Mutating a minibinder against a Bacteroidota deaminase domain protein

The binder covered a patch of strands, loops and neighbouring helices where hydrophobic side chains lay among acidic ones. This surface belonged to a CMP/dCMP-type deaminase domain-containing protein from Bacteroidota, and the 64-residue binder met it with two helices. All structures and binding outcomes here were computed, not measured.

Target sequence: MTDHGYFLKKALEVAKRSLDKGNLPFGCIMTGPDDIILLEGENTVITDQNRIAHCEINLIRQLSSEVDLHFLEHCTLYASTEPCAMCAGAIFWSGIGTVVYALGKDAYHHIAGTCDPAHRLDMPVRRLLEQGGRSMTVLGPLLEEEAIACYEKWTGEKR

Starting binder: SLEEAIERYKEVIGRLNPVLGKYEAEEEPSETARRFYNDYKKVRALMKRNLAKAQRDLAAQRAQ

The predicted pose of the binder on its target:
């Protein structure tokens, strides 16, 4: 049985790298059918000066369409924080079959100080992916206390 | 950094080599196992291509 907690902790380590470089504290990994880490994605919104350079986008851009959809439907993306609607759409089109996330978006916004509706794109990842034409597995939130601990020294967005 | 990307690609290739060896040793693989083997080979080829590009980019960066 796959240890989702182990891999979520790896995604949190990637998120810490993003934060240490001055980006937003988001990270993700993708595992294959044999629970082998194949890809990592850091948030690079600040360092790339690109507002859509989310960790999930950066990860998925590394995939080649040469890789069979059958393989990808047995892959899992582990995200430190619940993917936004943009990233959920990218995950859907990528062919990845399972999404697991640690910190939920509401909890993130409370920590980040971004509760103002103008700064939120509120769409639960599970609800959005359920509208898609292929079956996907969504797990989360998980390990929220450990995810929250990663933000202890972070001063949030727009402080 | 290019150095970090190079290390990450090498690590993934290192993980893929024994996995591919395991598939290659299977005498009577299922259809699923054969398809995963072929796709793991594609992933390794992708990582090798990305590694080579990152190494070229690093060399170019250092020449400036």
């Amino acid at each position: 049985m796959t240890d989702h907690g182990y891999f979520l902790k790896k995604a949190l380590e990637v998120a810490k790298r993003s934060l240490d470089k001055g980006n937003l504290p988001f990270g993700c990994i993708m595992t294959g059918p044999d629970d082998i880490i194949l890809l990592e994605g850091e948030n690079t919104v600040i360092t790339d000066q690109n507002r859509i350079a989310h960790c999930e986008i950066n990860l998925i851009r590394q995939l080649s369409s040469e890789v069979d959809l059958h393989f990808l439907e047995h892959c899992t993306l582990y995200a430190s924080t619940e993917p936004c609607a943009m990233c959920a759409g990218a995950i859907f089109w990528s062919g990845i079959g399972t999404v697991v996330y640690a910190l939920g978006k509401d909890a993130y916004h409370h920590i980040a100080g971004t509760c103002d509706p103008a700064h939120r794109l509120d769409m639960p990842v599970r609800r959005l992916l359920e509208q898609g034409g292929r079956s996907m597995t969504v797990l989360g939130p998980l390990l929220e206390e450990e995810a929250i601990a990663c933000y202890e020294k972070w001063t949030g967005e727009k402080r | 950094s290019l150095e970090e990307a190079i290390e990450r690609y090498k690590e993934v290739i290192g993980r893929l080599n024994p996995v591919l060896g395991k598939y290659e040793a299977e005498e009577e693989p299922s259809e699923t196992a054969r398809r995963f083997y072929n796709d793991y080979k594609k992933v390794r080829a992708l990582m090798k291509r990305n590694l080579a590009k990152a190494q070229r980019d690093l060399a170019a960066q250092r020449a400036q």

Every mutation was made in the binder and judged against the baseline, meaning the best design up to that point.

1. The first mutant was V12L/F36Y/L46E. V12 had rested on target L38, F36 on target P33, H70, F71 and H74, and L46 on target S64. The mutant was expected to weaken the complex greatly and was dropped. L12 and E46 kept the same partners, while Y36 hydrogen-bonded to target H74 but left H70. Adding polarity at two hydrophobic positions may have been costly, though no mutation was isolated.

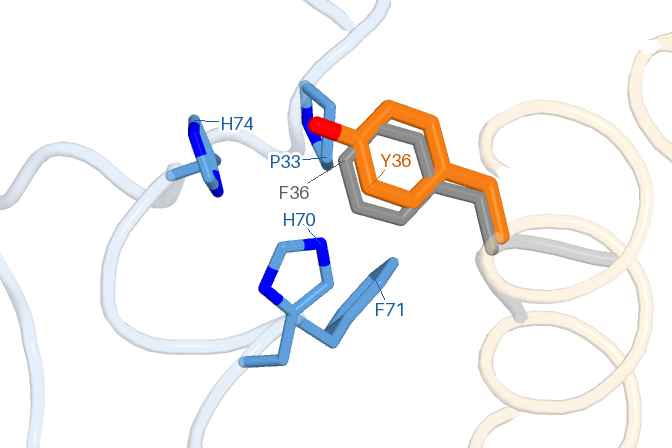
F36Y beside target P33, H70, F71 and H74, with the old side chain gray, the new one orange and target residues blue. Dashes in these pictures mark polar contacts in a single prediction; a bond that most other predictions lack is treated as absent in the text.

2. V19L lengthened a first-helix side chain that had touched target I36. Following this mutation, predicted binding was enhanced, and the mutant became the baseline. L19 kept target I36 and also reached D34, so the extra length probably covered more of that loop.

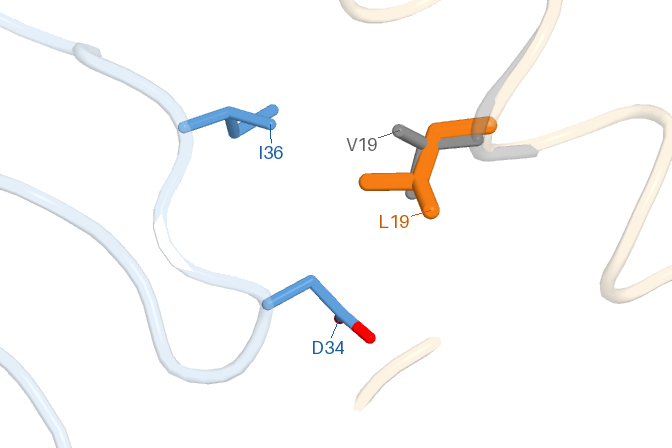
V19L with target D34 and I36.

3. K42W replaced a second-helix lysine that had hydrogen-bonded to the backbone of target E66 and leaned on V67. The binder was predicted to bind much less readily, so the baseline stood. W42 met target S64 and V67 and hydrogen-bonded to E66, but binder V43 lost target V67 and F71, and binder L46 lost target S64. In this background, the bulky ring may have pushed its neighbours off the surface.

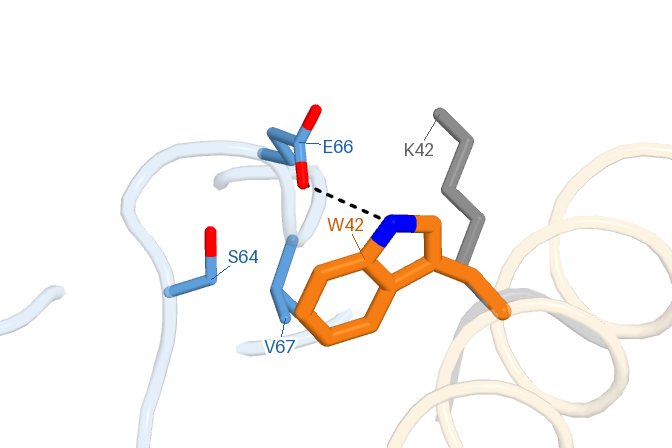
K42W with target S64, E66 and V67.

4. In L19I/L46D/R49K, L19 had covered target D34 and I36, L46 had covered target L63 and S64, and R49 had formed a salt bridge with target E66. A far weaker complex was predicted, and the mutant was discarded. I19 touched only target I36, D46 gave up target L63 while hydrogen-bonding to S64, and K49 found no lasting partner. The new hydrogen bonds apparently did not repay the combined losses.

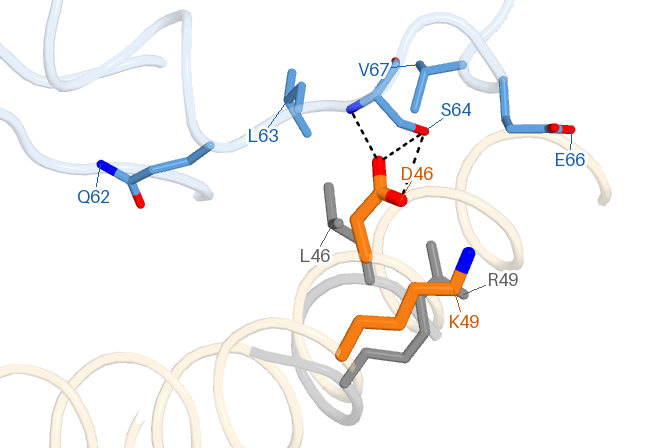
L46D and R49K near target Q62, L63, S64, E66 and V67.

5. Next came Y23I/F36H/D39E. Y23 had hydrogen-bonded to target D34, F36 had contacted target P33, F71 and H74, and D39 had lain against target D68 and F71. Modelled binding fell sharply, leaving the baseline in place. E39 behaved much like the aspartate, but I23 lost the target, H36 lost target H74, and binder R35 lost its salt bridge to target D68. Any of these losses could have contributed.

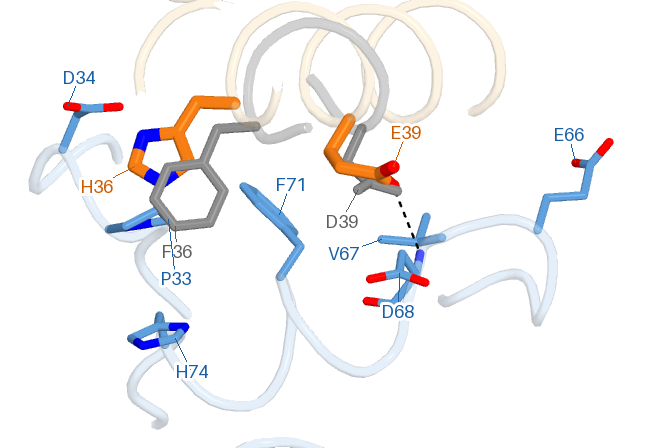
D39E and F36H near target P33, D34, D68, F71 and H74.

6. V43F enlarged a second-helix residue that had sat against target V67 and F71. The binder was predicted to bind more readily, and the mutation was carried forward. F43 kept both partners and extended to target M30, L38 and L39 on the strands. The ring probably filled a hydrophobic hollow that valine was too small to span.

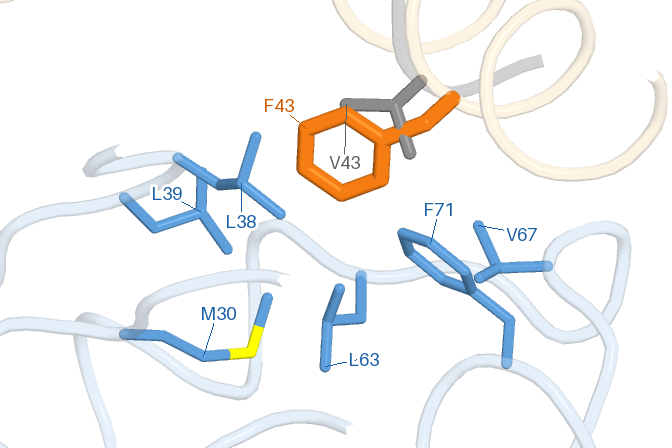
V43F among target M30, L38, L39, L63, V67 and F71.

7. Y9F/L19A/Y40F trimmed three side chains. Y9 had hydrogen-bonded to target Q62, and L19 had covered target D34 and I36. Y40 had touched target P33 and F71 and hydrogen-bonded to both the side chain and backbone of D34. The mutant was expected to weaken the complex severely and was set aside. F9 and A19 only grazed the target, while F40 touched target P33, I36 and F71 but not D34. Losing the hydroxyls and the leucine's reach together probably loosened the hold.

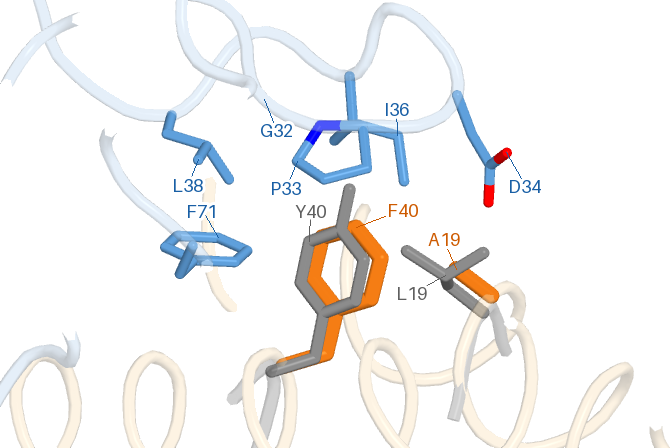
Y40F and L19A near target P33, D34, I36, L38 and F71.

8. L19Q put a polar side chain where leucine had lain across target D34 and I36. Predicted binding was reduced, so leucine stayed. Q19 kept both partners and added a hydrogen bond to target D34. That exposed bond was probably worth less than a hydrophobic surface against target I36.

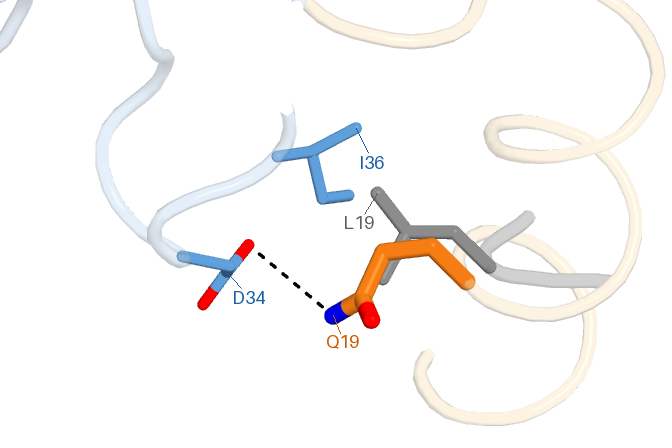
L19Q with target D34 and I36.

9. E4K reversed a first-helix charge that had paired with target K21 while lying near the like-charged E42. The binder was predicted to bind less readily, and E4 was retained. K4 settled on no target residue, suggesting that the salt bridge had outweighed the repulsion.

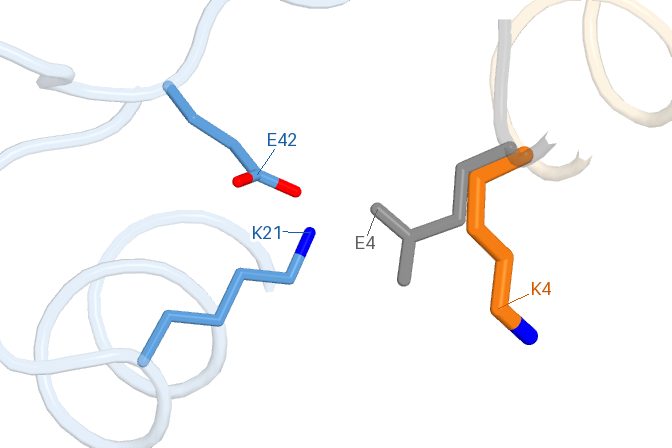
E4K with target K21 and E42.

10. D39F removed an aspartate that had touched target F71 and sat near the negative charge of D68. It was expected to weaken the complex markedly and was not kept. F39 reached target L38, V67 and F71, but binder F43 lost target V67 and binder K42 lost its salt bridge to target D68. The new ring may have competed with F43 for the same space.

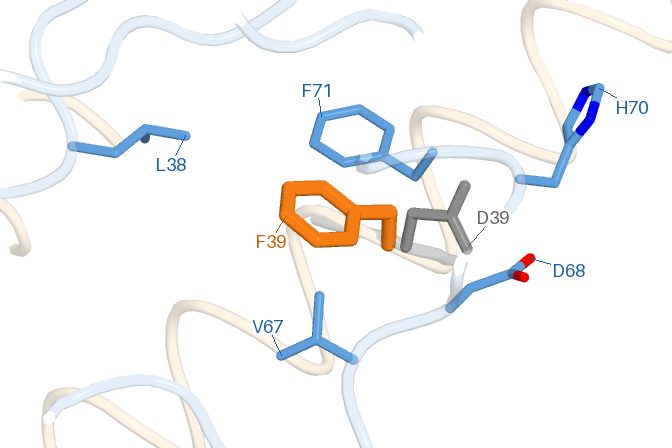
D39F near target L38, V67, D68, H70 and F71.

11. In F36K/L46V/M47R, F36 had rested on target P33 and H74, L46 on target L63 and S64, and M47 on target L39. Computed binding was greatly reduced, and the baseline held. K36 formed a salt bridge with target D34 and R47 hydrogen-bonded to target Q62, but the three positions no longer touched target H74, L63 or L39. Polar contacts seemed a poor exchange for that packing, though the blame could not be divided.

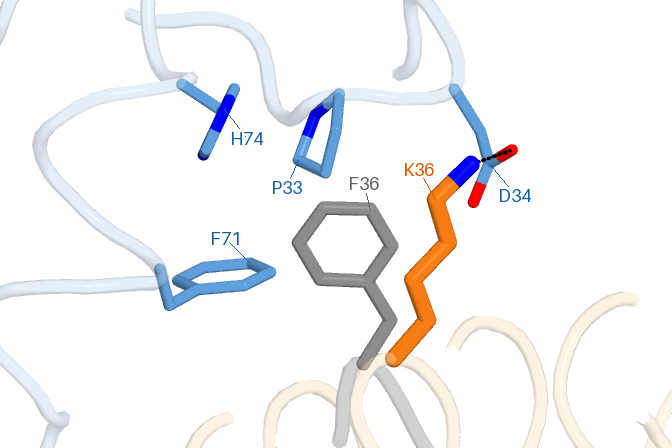
F36K near target P33, D34, F71 and H74.

12. Y40I replaced the tyrosine that had lain against target P33 and F71 and hydrogen-bonded to D34. The binder was predicted to bind far less readily, so tyrosine remained. I40 merely brushed target F71, and binder Y23 also lost its packing against target D34. This single mutation suggested that the loop needed tyrosine's reach, its hydroxyl, or both.

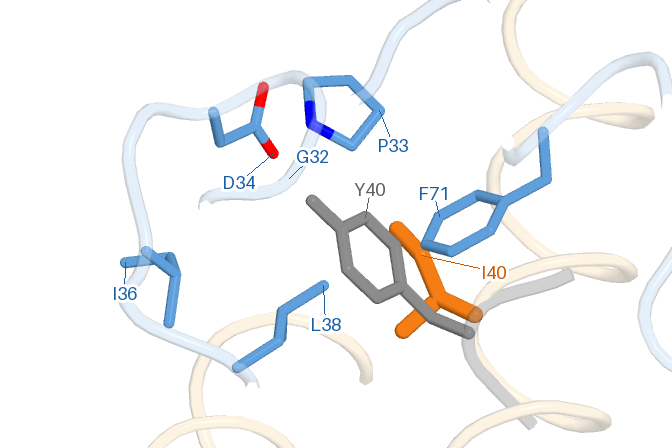
Y40I near target P33, D34, I36, L38 and F71.

13. The next mutant was R15D/N38K/K42W. R15 had hydrogen-bonded to the backbone of target I37, N38 had made no consistent contact, and K42 had paired with target D68. The mutant was expected to strengthen the complex and became the baseline. D15 touched target I36, and K38 bonded to the backbone of target E66 and formed a salt bridge with D68. W42 spread over target L63, S64, E66 and V67, hydrogen-bonding to E66. K42W alone had fared badly in mutant 3. Here K38 may have taken over the old lysine's role, or F43 may have suited the ring better, but neither explanation was isolated.

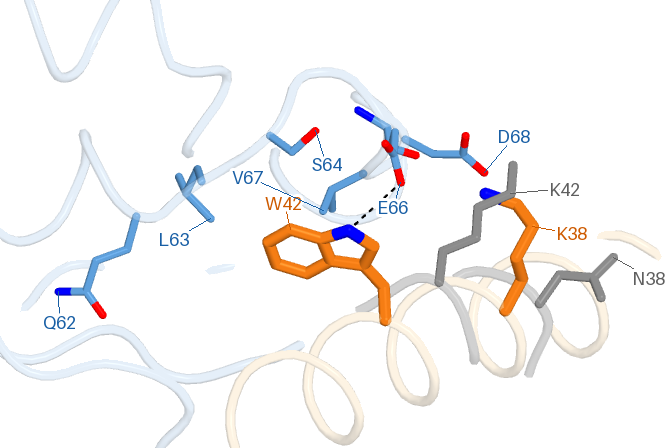
K42W and N38K near target L63, S64, E66, V67 and D68.

14. K38R/Y40R/F43W altered the middle of the second helix. K38 had engaged target E66 and D68, Y40 had held target P33, D34, L38 and F71, and F43 had filled the hydrophobic hollow. Predicted binding dropped steeply, and the mutant was abandoned. It could not be placed reliably on the target, so its contacts offered no explanation. Burying a charge at 40 or overfilling the hollow were both plausible causes.

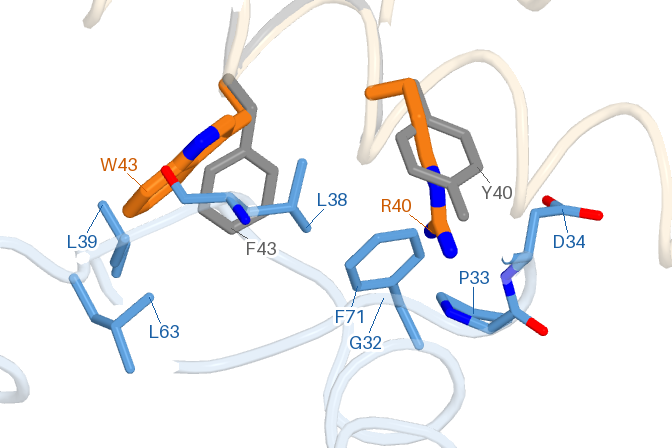
F43W and Y40R, laid onto the earlier design's pose, near target P33, D34, L38, L39, L63 and F71.

15. L16E put a charge on a first-helix position that had rested on target L38. The binder was predicted to bind much less readily, and leucine was kept. E16 made no lasting contact, and binder D15 and Y23 lost their links to target I36 and D34. A carboxylate probably suited this hydrophobic spot poorly and unsettled the helix's fit.

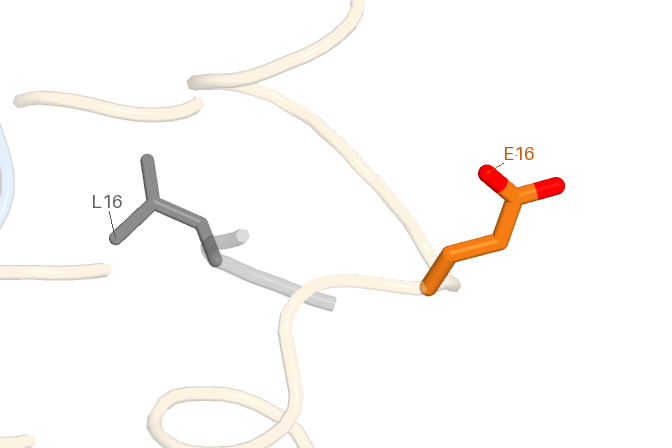
L16E, with the old binder laid onto the new pose and no target residue close enough to draw.

16. In L16F/L19Y/R35P, L16 had touched target L38, L19 had touched target D34 and I36, and R35 had paired with target D68. A much weaker complex was expected, so the baseline stayed. Both rings kept the old partners and F16 added target I36, but P35 made no stable contact and binder K38 lost its bond to target E66. Proline may have distorted the second helix, or the rings may have crowded the first.

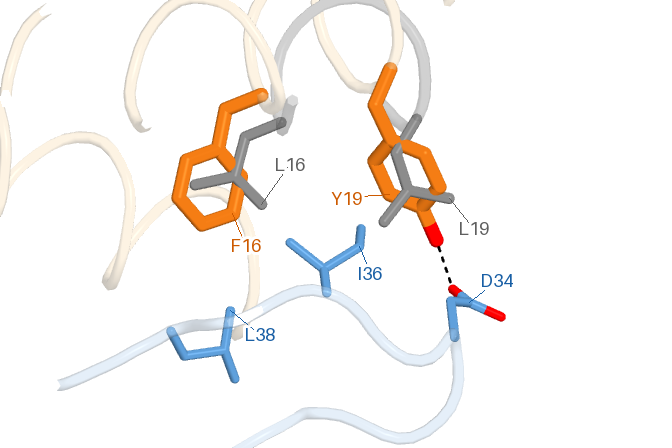
L19Y and L16F with target D34, I36 and L38.

17. In T32L/R35Y/F36L, T32 had grazed target H70, R35 had paired with target D68, and F36 had covered target P33, H70, F71 and H74. Modelled binding was reduced, and the mutant was not adopted. L32 stayed clear of the target, Y35 lay against target D68 and H70 without a salt bridge, and L36 kept only target P33 and F71. The lost charge pair and the smaller side chain at 36 could each have mattered.

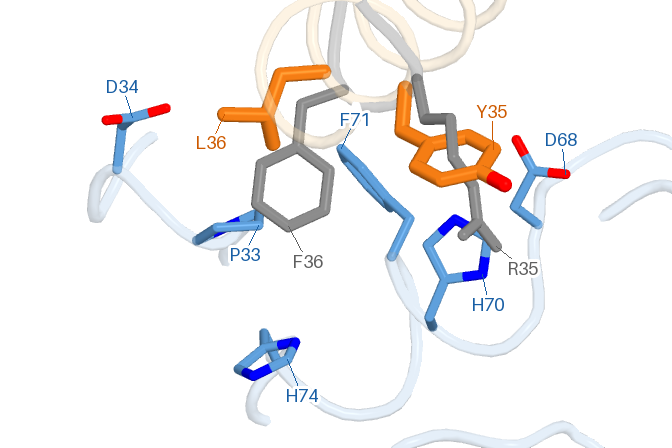
F36L and R35Y near target P33, D68, H70, F71 and H74.

The best design overall was mutant 13, carrying R15D/V19L/N38K/K42W/V43F. It was predicted to bind far better than the starting binder, with a confidently modelled interface.

Final binder: SLEEAIERYKEVIGDLNPLLGKYEAEEEPSETARRFYKDYKWFRALMKRNLAKAQRDLAAQRAQ

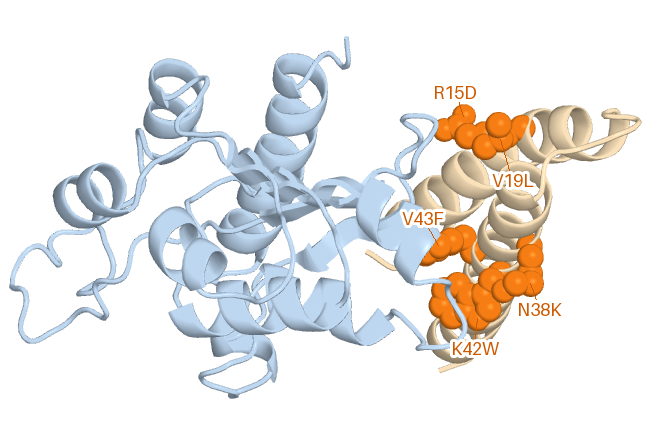
The final complex, with the target pale blue, the binder pale orange and side chains that differ from the start as orange spheres.

The predictions favored an aromatic core on the binder's second helix: phenylalanine at 43 in the hollow lined by target M30, L38, L39, L63, V67 and F71, and tyrosine at 40, hydrogen-bonded to target D34. Phenylalanine at 36 covered target P33, H70, F71 and H74, although it was never changed alone. On the first helix, they favored leucines at 16 and 19 against target L38 and I36, with Y23 bonding to target D34. At the acidic edge, the best design set R35 and K38 against target D68, and tryptophan at 42 was favored only in a design that also held D15, K38 and F43. The predictions argued against a charge at 16, a polar or shorter side chain at 19, a small aliphatic residue at 40, a bulky ring at 39 and a positive charge at 4. More generally, they disfavored giving up hydrophobic packing for a new hydrogen bond or salt bridge.